Designing an antibody Fv against a bacterial AIG2-like protein

The target is a bacterial gamma-glutamylcyclotransferase AIG2-like domain-containing protein: MAELLFSYGTLRQRDVQLSTFGRELNGSDDAIVGYRLGWVTITDPHVIETSGSDRHPILKSGTPEDAVDGSVFEITDAELVAADEYEVDDYQRVQVPLRSGRQAWVYVFAG

The starting antibody Fv is: VH: QVQLVQSGAEVKKPGSSVKVSCKASGGTLRKYVVSWVRQAPGQGLEYLGYINQVFDVINYNEKFKGRVTITADKSTSTAYMELSSLRSEDTAVYYCARGRARIRFPNIGFDVWGQGTMVTVSS VL: DVVMTQSPLSLPVTLGQPASISCRSSQSVLDSDGYNSLNWFQQRPGQSPRRLIYKASNRASGVPDRFSGSGSGTDFTLKISRVEAEDVGVYYCMQNYHLPFTFGQGTKLEIK

Modelled complex:
């Protein structure tokens, strides 16, 4: 069964898909509707190193006209479970509405 | 802190194989990607490949494809690299390194390195 | 393969003086999020490599603040503001964006 994973970042690049999933992902352009992209800046060096960045995107509620552009990728149930295990310390998975009318998973900073 | 402890030095004949182990102590390999790098005497560093046992993804540097096999044992937090059909130019120190990647930040790191395993190939 | 070119390959430095090492990649290592997948490692004599810098400019845990990294795209620099005796060793840049991952040739830092 296919799951939908949304990304506005480097997962959109073929080499990143290959290095992470071992395959090219089946994807298309889309947008998260009703939200806007915000940022959290982390100053604690330990948190920066373990999370991988001093800046992390967050989704903020917006107007119906707001959107976050990106790509949606079809992944397997097993790949979604692996992605959750990969992210568990720093990110949580939430479901968001897309412009196409589909629902997709996105990882948001939890720490 | 976490340490990567590798198996001991080996002396091998041409045409044989070597299997080097890399075990996490004071930590785990489960959420991590383990990469293998070698260094011939007096030379620089050369990437061999990695294993991501979370996604069951293995990458080999094409230069070594067909001779290198990378595996892992999740239950023992141990990764392995086997190099077959050994030649004298395979004489090197072999390192493992682990790193974390995220879906959001998918670049594979080389955060912690093992102590190295000297492999000498001679007749 | 992406070629990583370091200069100089040999760097004699007087104690307490600054040092600078250049690394150039044959392809951009800047990702679509604006992060540079460029790392610096230090290998002291007889030891394993140790990570100094990740994502071009982020200092790894436990690395002294006299080490800094800068640059973007294809051109990167590692700087040591005041060289200490313990800084003797070989320094490598590495890109981890394009497979296969590749290292520079190394820069041997020595105290003269």
């Amino acid at each position: 069964m296919a799951e939908l994973l949304f990304s506005y970042g480097t997962l959109r690049q073929r080499d990143v898909q290959l290095s992470t999933f071992g395959r090219e992902l089946n994807g298309s352009d889309d947008a998260i509707v009703g939200y806007r992209l915000g940022w959290v800046t982390i100053t604690d060096p330990h948190v920066i190193e373990t999370s991988g960045s001093d800046r992390h995107p967050i989704l903020k509620s917006g107007t119906p006209e707001d959107a976050v552009d990106g790509s949606v990728f079809e992944i397997t149930d097993a790949e979604l479970v692996a992605a959750d295990e990969y992210e568990v310390d720093d990110y949580q998975r939430v479901q968001v509405p897309l412009r196409s009318g589909r629902q997709a998973w996105v990882y948001v900073f939890a720490g | 802190q976490v340490q990567l402890v590798q198996s001991g030095a080996e002396v091998k004949k041409p045409g044989s194989s070597v299997k080097v182990s890399c075990k996490a102590s004071g930590g785990t390999l489960r959420k991590y990607v383990v990469s293998w790098v070698r260094q011939a005497p007096g030379q620089g560093l050369e990437y061999l490949g990695y294993i991501n046992q979370v996604f069951d993804v293995i990458n080999y540097n094409e230069k070594f494809k067909g001779r290198v096999t990378i595996t892992a044992d999740k239950s023992t937090s141990t990764a392995y690299m086997e190099l077959s059909s050994l030649r004298s130019e395979d004489t090197a120190v072999y390192y493992c390194a682990r790193g974390r990647a995220r879906i959001r930040f998918p670049n594979i790191g080389f955060d912690v390195w093992g102590q190295g395993t000297m492999v000498t190939v001679s007749s | 393969d992406v070629v990583m070119t370091q200069s100089p390959l040999s760097l004699p430095v007087t104690l307490g003086q600054p040092a600078s090492i250049s690394c150039r990649s044959s392809q951009s290592v800047l990702d679509s999020d604006g992060y540079n997948s460029l790392n610096w490692f230090q290998q002291r004599p007889g030891q394993s490599p140790r990570r100094l810098i990740y994502k071009a400019s982020n200092r790894a845990s436990g690395v002294p603040d006299r080490f800094s990294g800068s640059g973007s795209g294809t051109d990167f620099t590692l700087k040591i503001s005041r060289v200490e005796a313990e800084d003797v060793g070989v320094y490598y840049c590495m890109q981890n964006y394009h497979l296969p991952f590749t290292f520079g040739q190394g820069t041997k830092l020595e105290i003269k």

Binder residues are marked HC (heavy chain) or LC (light chain), and unmarked residues belong to the target. Numbering runs sequentially along each chain and follows no antibody scheme.

The site includes a hydrophobic patch around Phe21, Ala82, Ala83 and Tyr86, an acidic stretch from Glu85 to Asp90, and the segment from Tyr8 to Asp15. All structures and binding outcomes here are computed, and none has been checked by experiment. Each mutant is made from, and compared with, the baseline, meaning the best design so far.

Problem: HC Phe55 lies on the hydrophobic patch, HC Arg102 forms a salt bridge with Asp90, and HC Phe105 touches Ser53, His56 and Tyr91. What do HC F55Y, R102I and F105Y do together?

Solution: Computed binding goes down sharply, and the mutant has no reliable placement on the target. Losing the salt bridge or burying new hydroxyls could be responsible, but the substitutions cannot be judged separately.

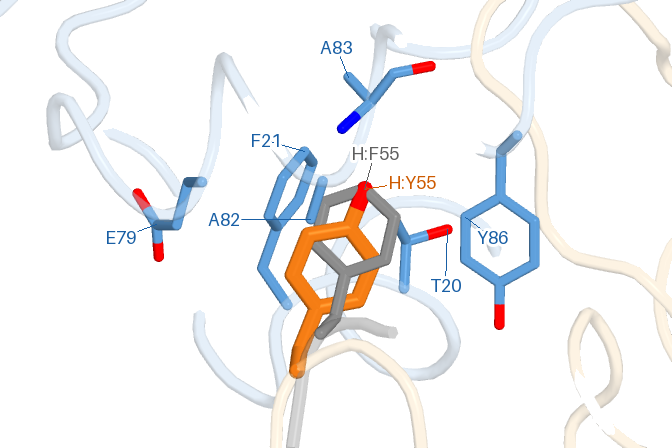
HC F55Y near Phe21, Ala82 and Tyr86, with the old side chain gray, the new one orange and target residues blue. In every panel, a dashed line is a polar contact in that particular model; the text counts only contacts that most of the models share.

Problem: HC Lys31 pairs with Asp89, HC Pro106 rests on Thr10 and Val16, and the LC Ser61 backbone hydrogen-bonds to Glu49. What follows from HC K31E, HC P106N and LC S61K?

Solution: The mutant scores below the baseline. Its bound arrangement is uncertain, though repulsion between the new glutamate and Asp89 is one plausible cost.

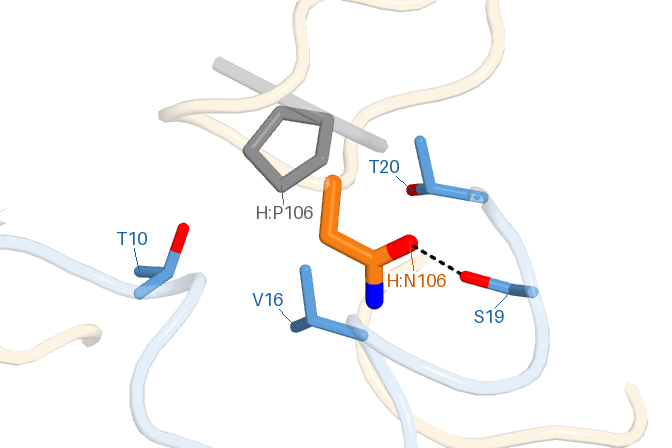
HC P106N beside Thr10, Val16, Ser19 and Thr20.

Problem: LC Asp31, in CDR-L1, touches Thr10. What if LC D31K reverses its charge?

Solution: Predicted affinity is much lower, and no dependable pose emerges. A positive charge may sit poorly near a segment carrying Arg12 and Arg14.

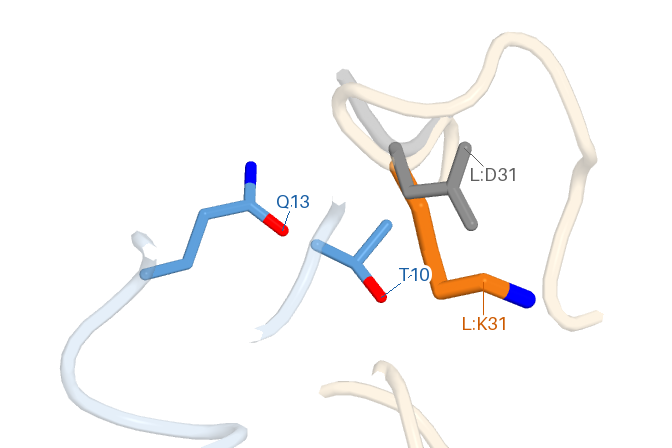
LC D31K laid onto the baseline pose, near Thr10 and Gln13.

Problem: LC Ser61, in CDR-L2, bonds to Glu49 through its backbone. Does the bulk of LC S61Y matter?

Solution: The substitution is predicted to be harmless, though it is not kept. Tyrosine makes the same hydrogen bond, presumably because the side chain takes no part in it.

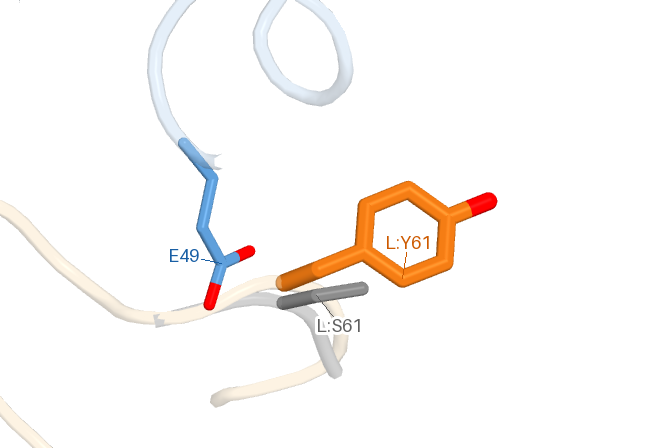
LC S61Y next to Glu49.

Problem: HC Val54 touches Ala82, Glu85 and Tyr86. In CDR-H3, HC Ile103 meets the hydrophobic patch and Glu87, while HC Arg104 lies against Tyr8, Pro57 and Tyr91. How do HC V54I, I103F and R104Q fare?

Solution: Computed binding goes up, and this mutant becomes the baseline. HC Ile54 keeps the same partners. HC Phe103 reaches Leu11, Thr20 and Tyr107 and pairs its backbone with those of Thr10 and Leu11, while HC Gln104 touches Tyr91. The loop may be seated more snugly, but this comparison credits no single substitution.

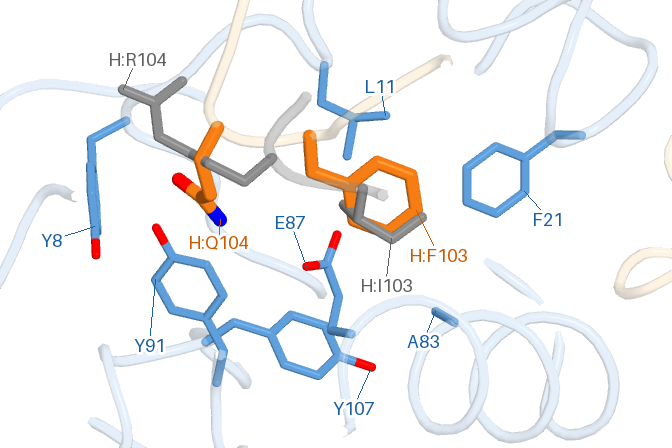
HC I103F and R104Q among Tyr8, Leu11, Phe21, Tyr91 and Tyr107.

Problem: HC Phe55, in CDR-H2, covers Thr20, Phe21, Ala82, Ala83 and Tyr86. What happens with the flexible but still hydrophobic HC F55M?

Solution: This mutant is expected to be a weaker binder. Methionine retains only Phe21 and Ala82, which suggests that a broad ring covers the patch better than a slender chain.

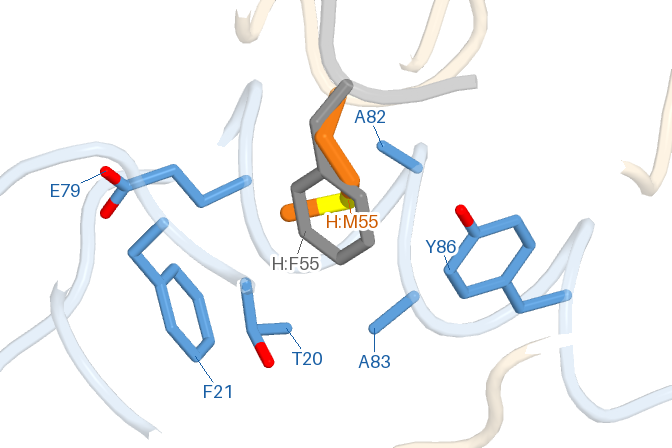
HC F55M facing Thr20, Phe21, Ala82, Ala83 and Tyr86.

Problem: HC Lys31 contacts Tyr86 and Asp89, HC Ile54 sits against Ala82, Glu85 and Tyr86, and HC Pro106 touches Thr10. What is the effect of HC K31E, I54N and P106K?

Solution: The mutant scores far below the baseline and cannot be placed with confidence. Charge repulsion, lost hydrophobic packing and a looser loop are all possible causes.

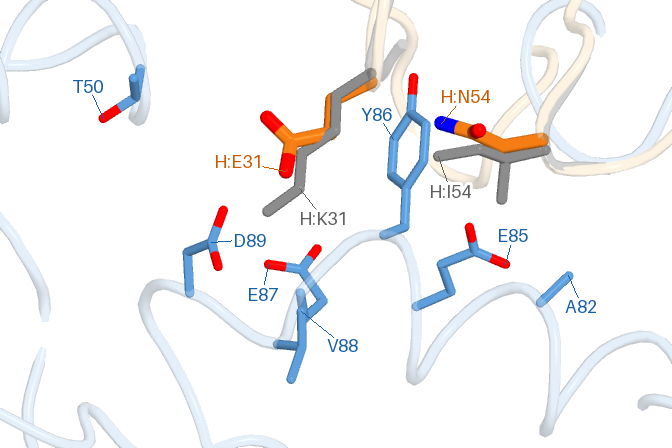
HC K31E and I54N laid onto the baseline pose, near Ala82, Glu85, Tyr86 and Asp89.

Problem: HC Arg100 bonds to the Thr50 backbone, HC Phe103 nestles among residues including Leu11, Phe21 and Tyr107, and LC Leu99 has no lasting contact. What comes of HC R100H, HC F103L and LC L99G?

Solution: Predicted affinity is about the same, so the baseline stays. Histidine preserves the Thr50 bond, leucine touches Thr20, Ala83 and Glu87, and glycine finds no steady partner. A new salt bridge from HC Lys31 to Asp90 may help offset the reduced packing.

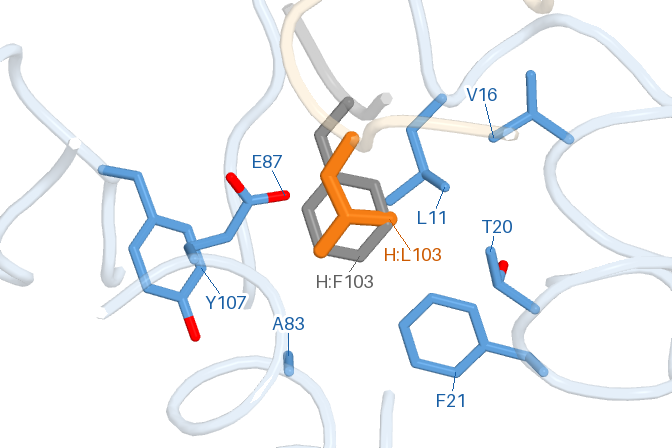
HC F103L among Leu11, Thr20, Phe21, Ala83 and Glu87.

Problem: HC Ile54 and HC Phe55 cover the hydrophobic patch, with HC Val57 alongside on Phe21 and Gly22. How does the interface respond to HC I54Y, F55Q and V57Q?

Solution: The combination is predicted to be very harmful, and it leaves no trustworthy pose. Polar glutamines probably suit this patch poorly, although the bulky tyrosine could also contribute.

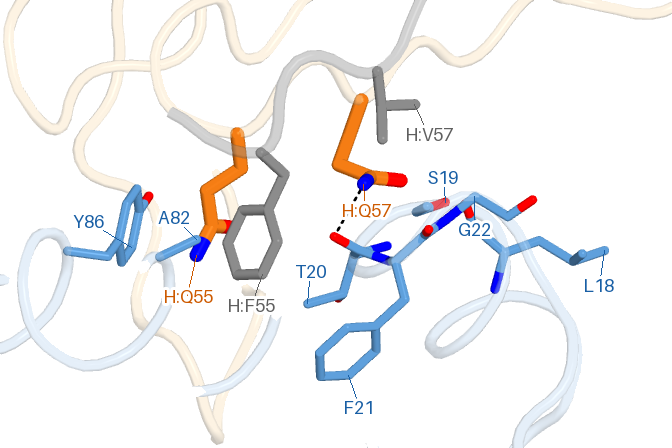
HC F55Q and V57Q near Phe21, Gly22, Ala82 and Tyr86.

Problem: HC Asn52 hydrogen-bonds to the Ser19 backbone. What does the nonpolar HC N52V change?

Solution: Computed binding holds roughly level, and the substitution is not carried forward. Valine only grazes Ser19 and Thr20, while HC Arg100 gains contact with Tyr86 and LC Ser37 with Asp15. The lost bond seems either minor or compensated.

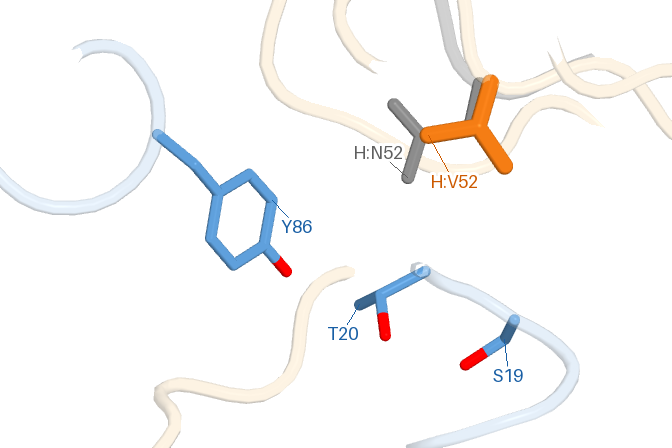
HC N52V beside Ser19, Thr20 and Tyr86.

Problem: HC Phe103 touches Leu11, Thr20, Phe21, Ala83, Glu87 and Tyr107. What if HC F103N makes it small and polar?

Solution: The mutant scores about level with the baseline, which is retained. The pose shifts, and asparagine merely brushes Thr10, Pro57 and Tyr91. HC Phe105 moves onto Leu11 and Thr20, perhaps standing in for the missing ring.

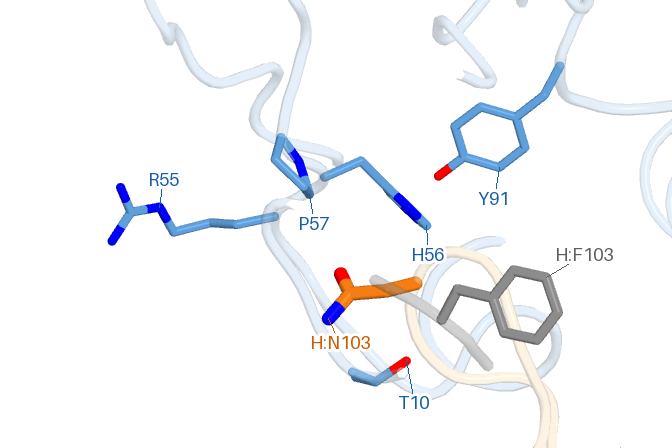
HC F103N near Thr10, Pro57 and Tyr91, with the old binder laid onto the new pose.

Problem: LC Asp33 makes only glancing contact with Arg12 in the baseline. What does removing its charge with LC D33N do?

Solution: Predicted affinity is much higher, making this the new baseline. Asparagine hydrogen-bonds to the Arg12 backbone, plausibly because its amide can donate a hydrogen where aspartate cannot. Elsewhere, HC Lys31 gains a bond to the Glu85 backbone, HC Arg100 meets Tyr86, and HC Ala101 meets Thr10.

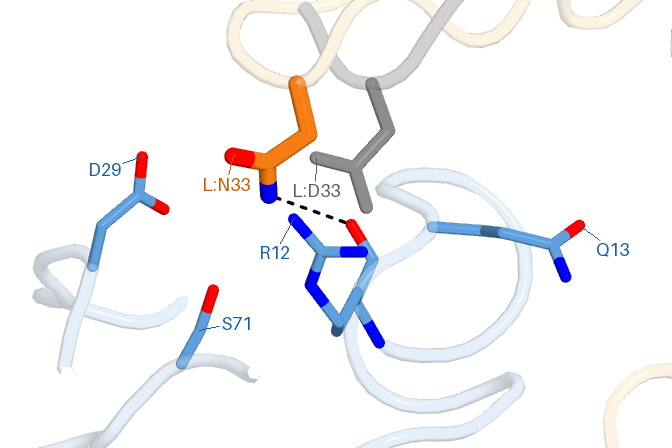
LC D33N beside Arg12 and Gln13.

Problem: HC Lys31 engages Glu85 and Asp89, HC Ile108 skims Thr10, Ser51 and Gly52, and LC Asp31 now bonds to the Arg14 backbone. How do HC K31W, HC I108S and LC D31Y fare?

Solution: The mutant is expected to be a much weaker binder. Tryptophan rests on Val88, while serine scarcely reaches Gly52 and tyrosine only brushes Gln13. Losing the Asp89 salt bridge and the backbone bonds probably outweighs this sparse packing.

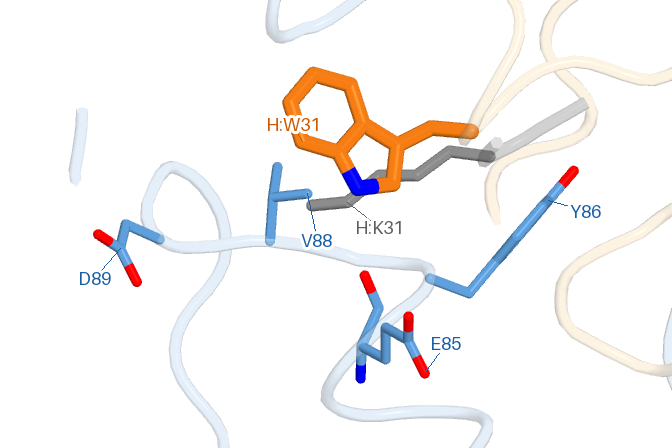
HC K31W near Glu85, Tyr86, Val88 and Asp89.

Problem: HC Ala101 touches Thr10 and Val16, HC Phe105 lies against Ser51, His56, Pro57 and Tyr91, and HC Ile108 hardly reaches the target. What results from HC A101V, F105A and I108H?

Solution: The mutant scores above the baseline and replaces it. Valine fits against Val16 and Thr20, alanine keeps His56 and a backbone bond to Thr10, and histidine lies on Ser53 and hydrogen-bonds to Asp54. The added contacts may outweigh the lost ring, or its removal may let the loop settle; the contributions are not separated.

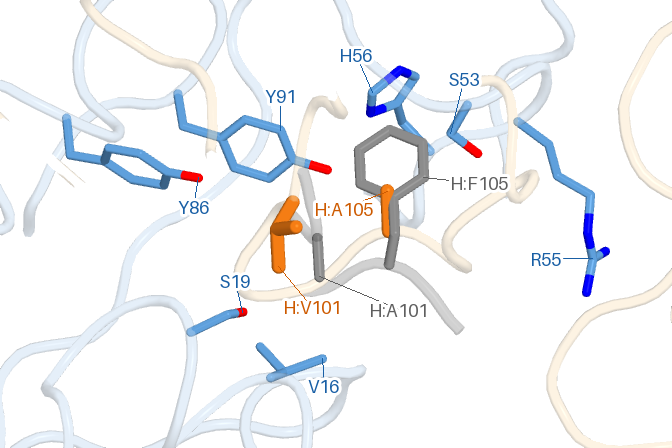
HC F105A and A101V among Val16, His56, Tyr86 and Tyr91.

Problem: HC Gln104 now hydrogen-bonds to Ser7 and the backbones of Tyr8, Gly9 and Tyr107. What happens when HC Q104R restores the starting residue?

Solution: Computed binding goes down steeply. Arginine still touches Tyr8, Pro57 and Tyr91 and adds a salt bridge to Glu87, but those hydrogen bonds disappear. The compact amide appears to fit this pocket in a way that a charge pair cannot replace.

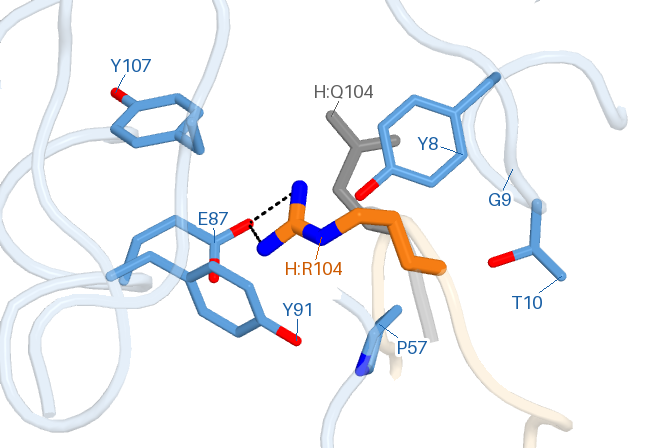
HC Q104R among Tyr8, Gly9, Glu87, Tyr91 and Tyr107.

Problem: HC Arg102 forms salt bridges with Glu87 and Asp90, HC Phe103 spans Leu11, Tyr107 and the hydrophobic patch, and HC Ala105 touches His56. What do HC R102G, F103L and A105E bring?

Solution: Predicted affinity is lower. Glycine gives up the salt bridges, leucine covers less surface, and glutamate bonds to Tyr91 but sits close to the like-charged Glu87. Since an earlier mutant tolerates this leucine, the charge changes are the likelier cause.

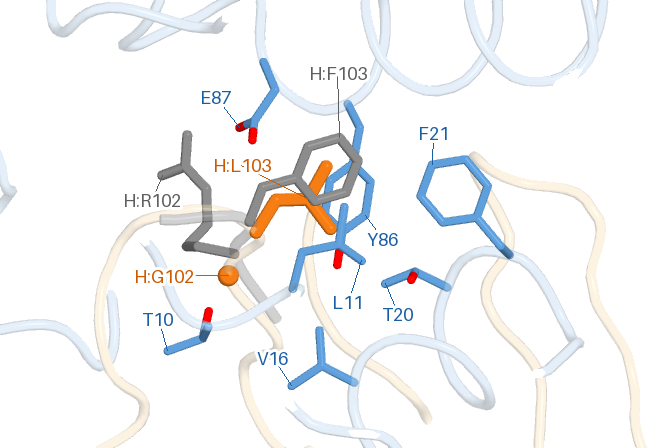
HC F103L and R102G near Thr10, Leu11, Tyr86 and Glu87.

The best design overall carries HC V54I, A101V, I103F, R104Q, F105A and I108H with LC D33N, and is expected to be a much stronger binder than the start. Its sequence is: VH: QVQLVQSGAEVKKPGSSVKVSCKASGGTLRKYVVSWVRQAPGQGLEYLGYINQIFDVINYNEKFKGRVTITADKSTSTAYMELSSLRSEDTAVYYCARGRVRFQAPNHGFDVWGQGTMVTVSS VL: DVVMTQSPLSLPVTLGQPASISCRSSQSVLDSNGYNSLNWFQQRPGQSPRRLIYKASNRASGVPDRFSGSGSGTDFTLKISRVEAEDVGVYYCMQNYHLPFTFGQGTKLEIK

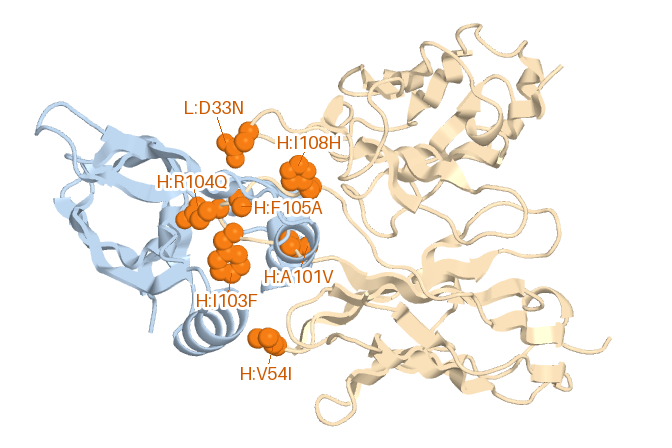
The final complex, with the target pale blue, the binder pale orange and side chains that differ from the start as orange spheres.

The predictions favor a CDR-H3 that bonds to the target backbone from Tyr8 to Leu11. The clearest preferences are for neutral amides facing backbone groups, HC Gln104 and LC Asn33, and for the ring of HC Phe55 on the hydrophobic patch. LC Asp31 is also much preferred to lysine.

Support for other positions comes only from combined substitutions. These favor nonpolar HC Ile54, HC Val57 and HC Val101, a small HC Ala105 together with HC His108 near Asp54, and positive HC Lys31 and HC Arg102 facing the acidic stretch. HC Phe103 packs widely yet appears replaceable, as do HC Asn52 and LC Ser61. The predictions argue against arginine at HC 104, lysine at LC 31 and methionine at HC 55 and, less directly, against polar side chains where CDR-H2 meets the hydrophobic patch and acidic ones beside Glu87 or Asp89.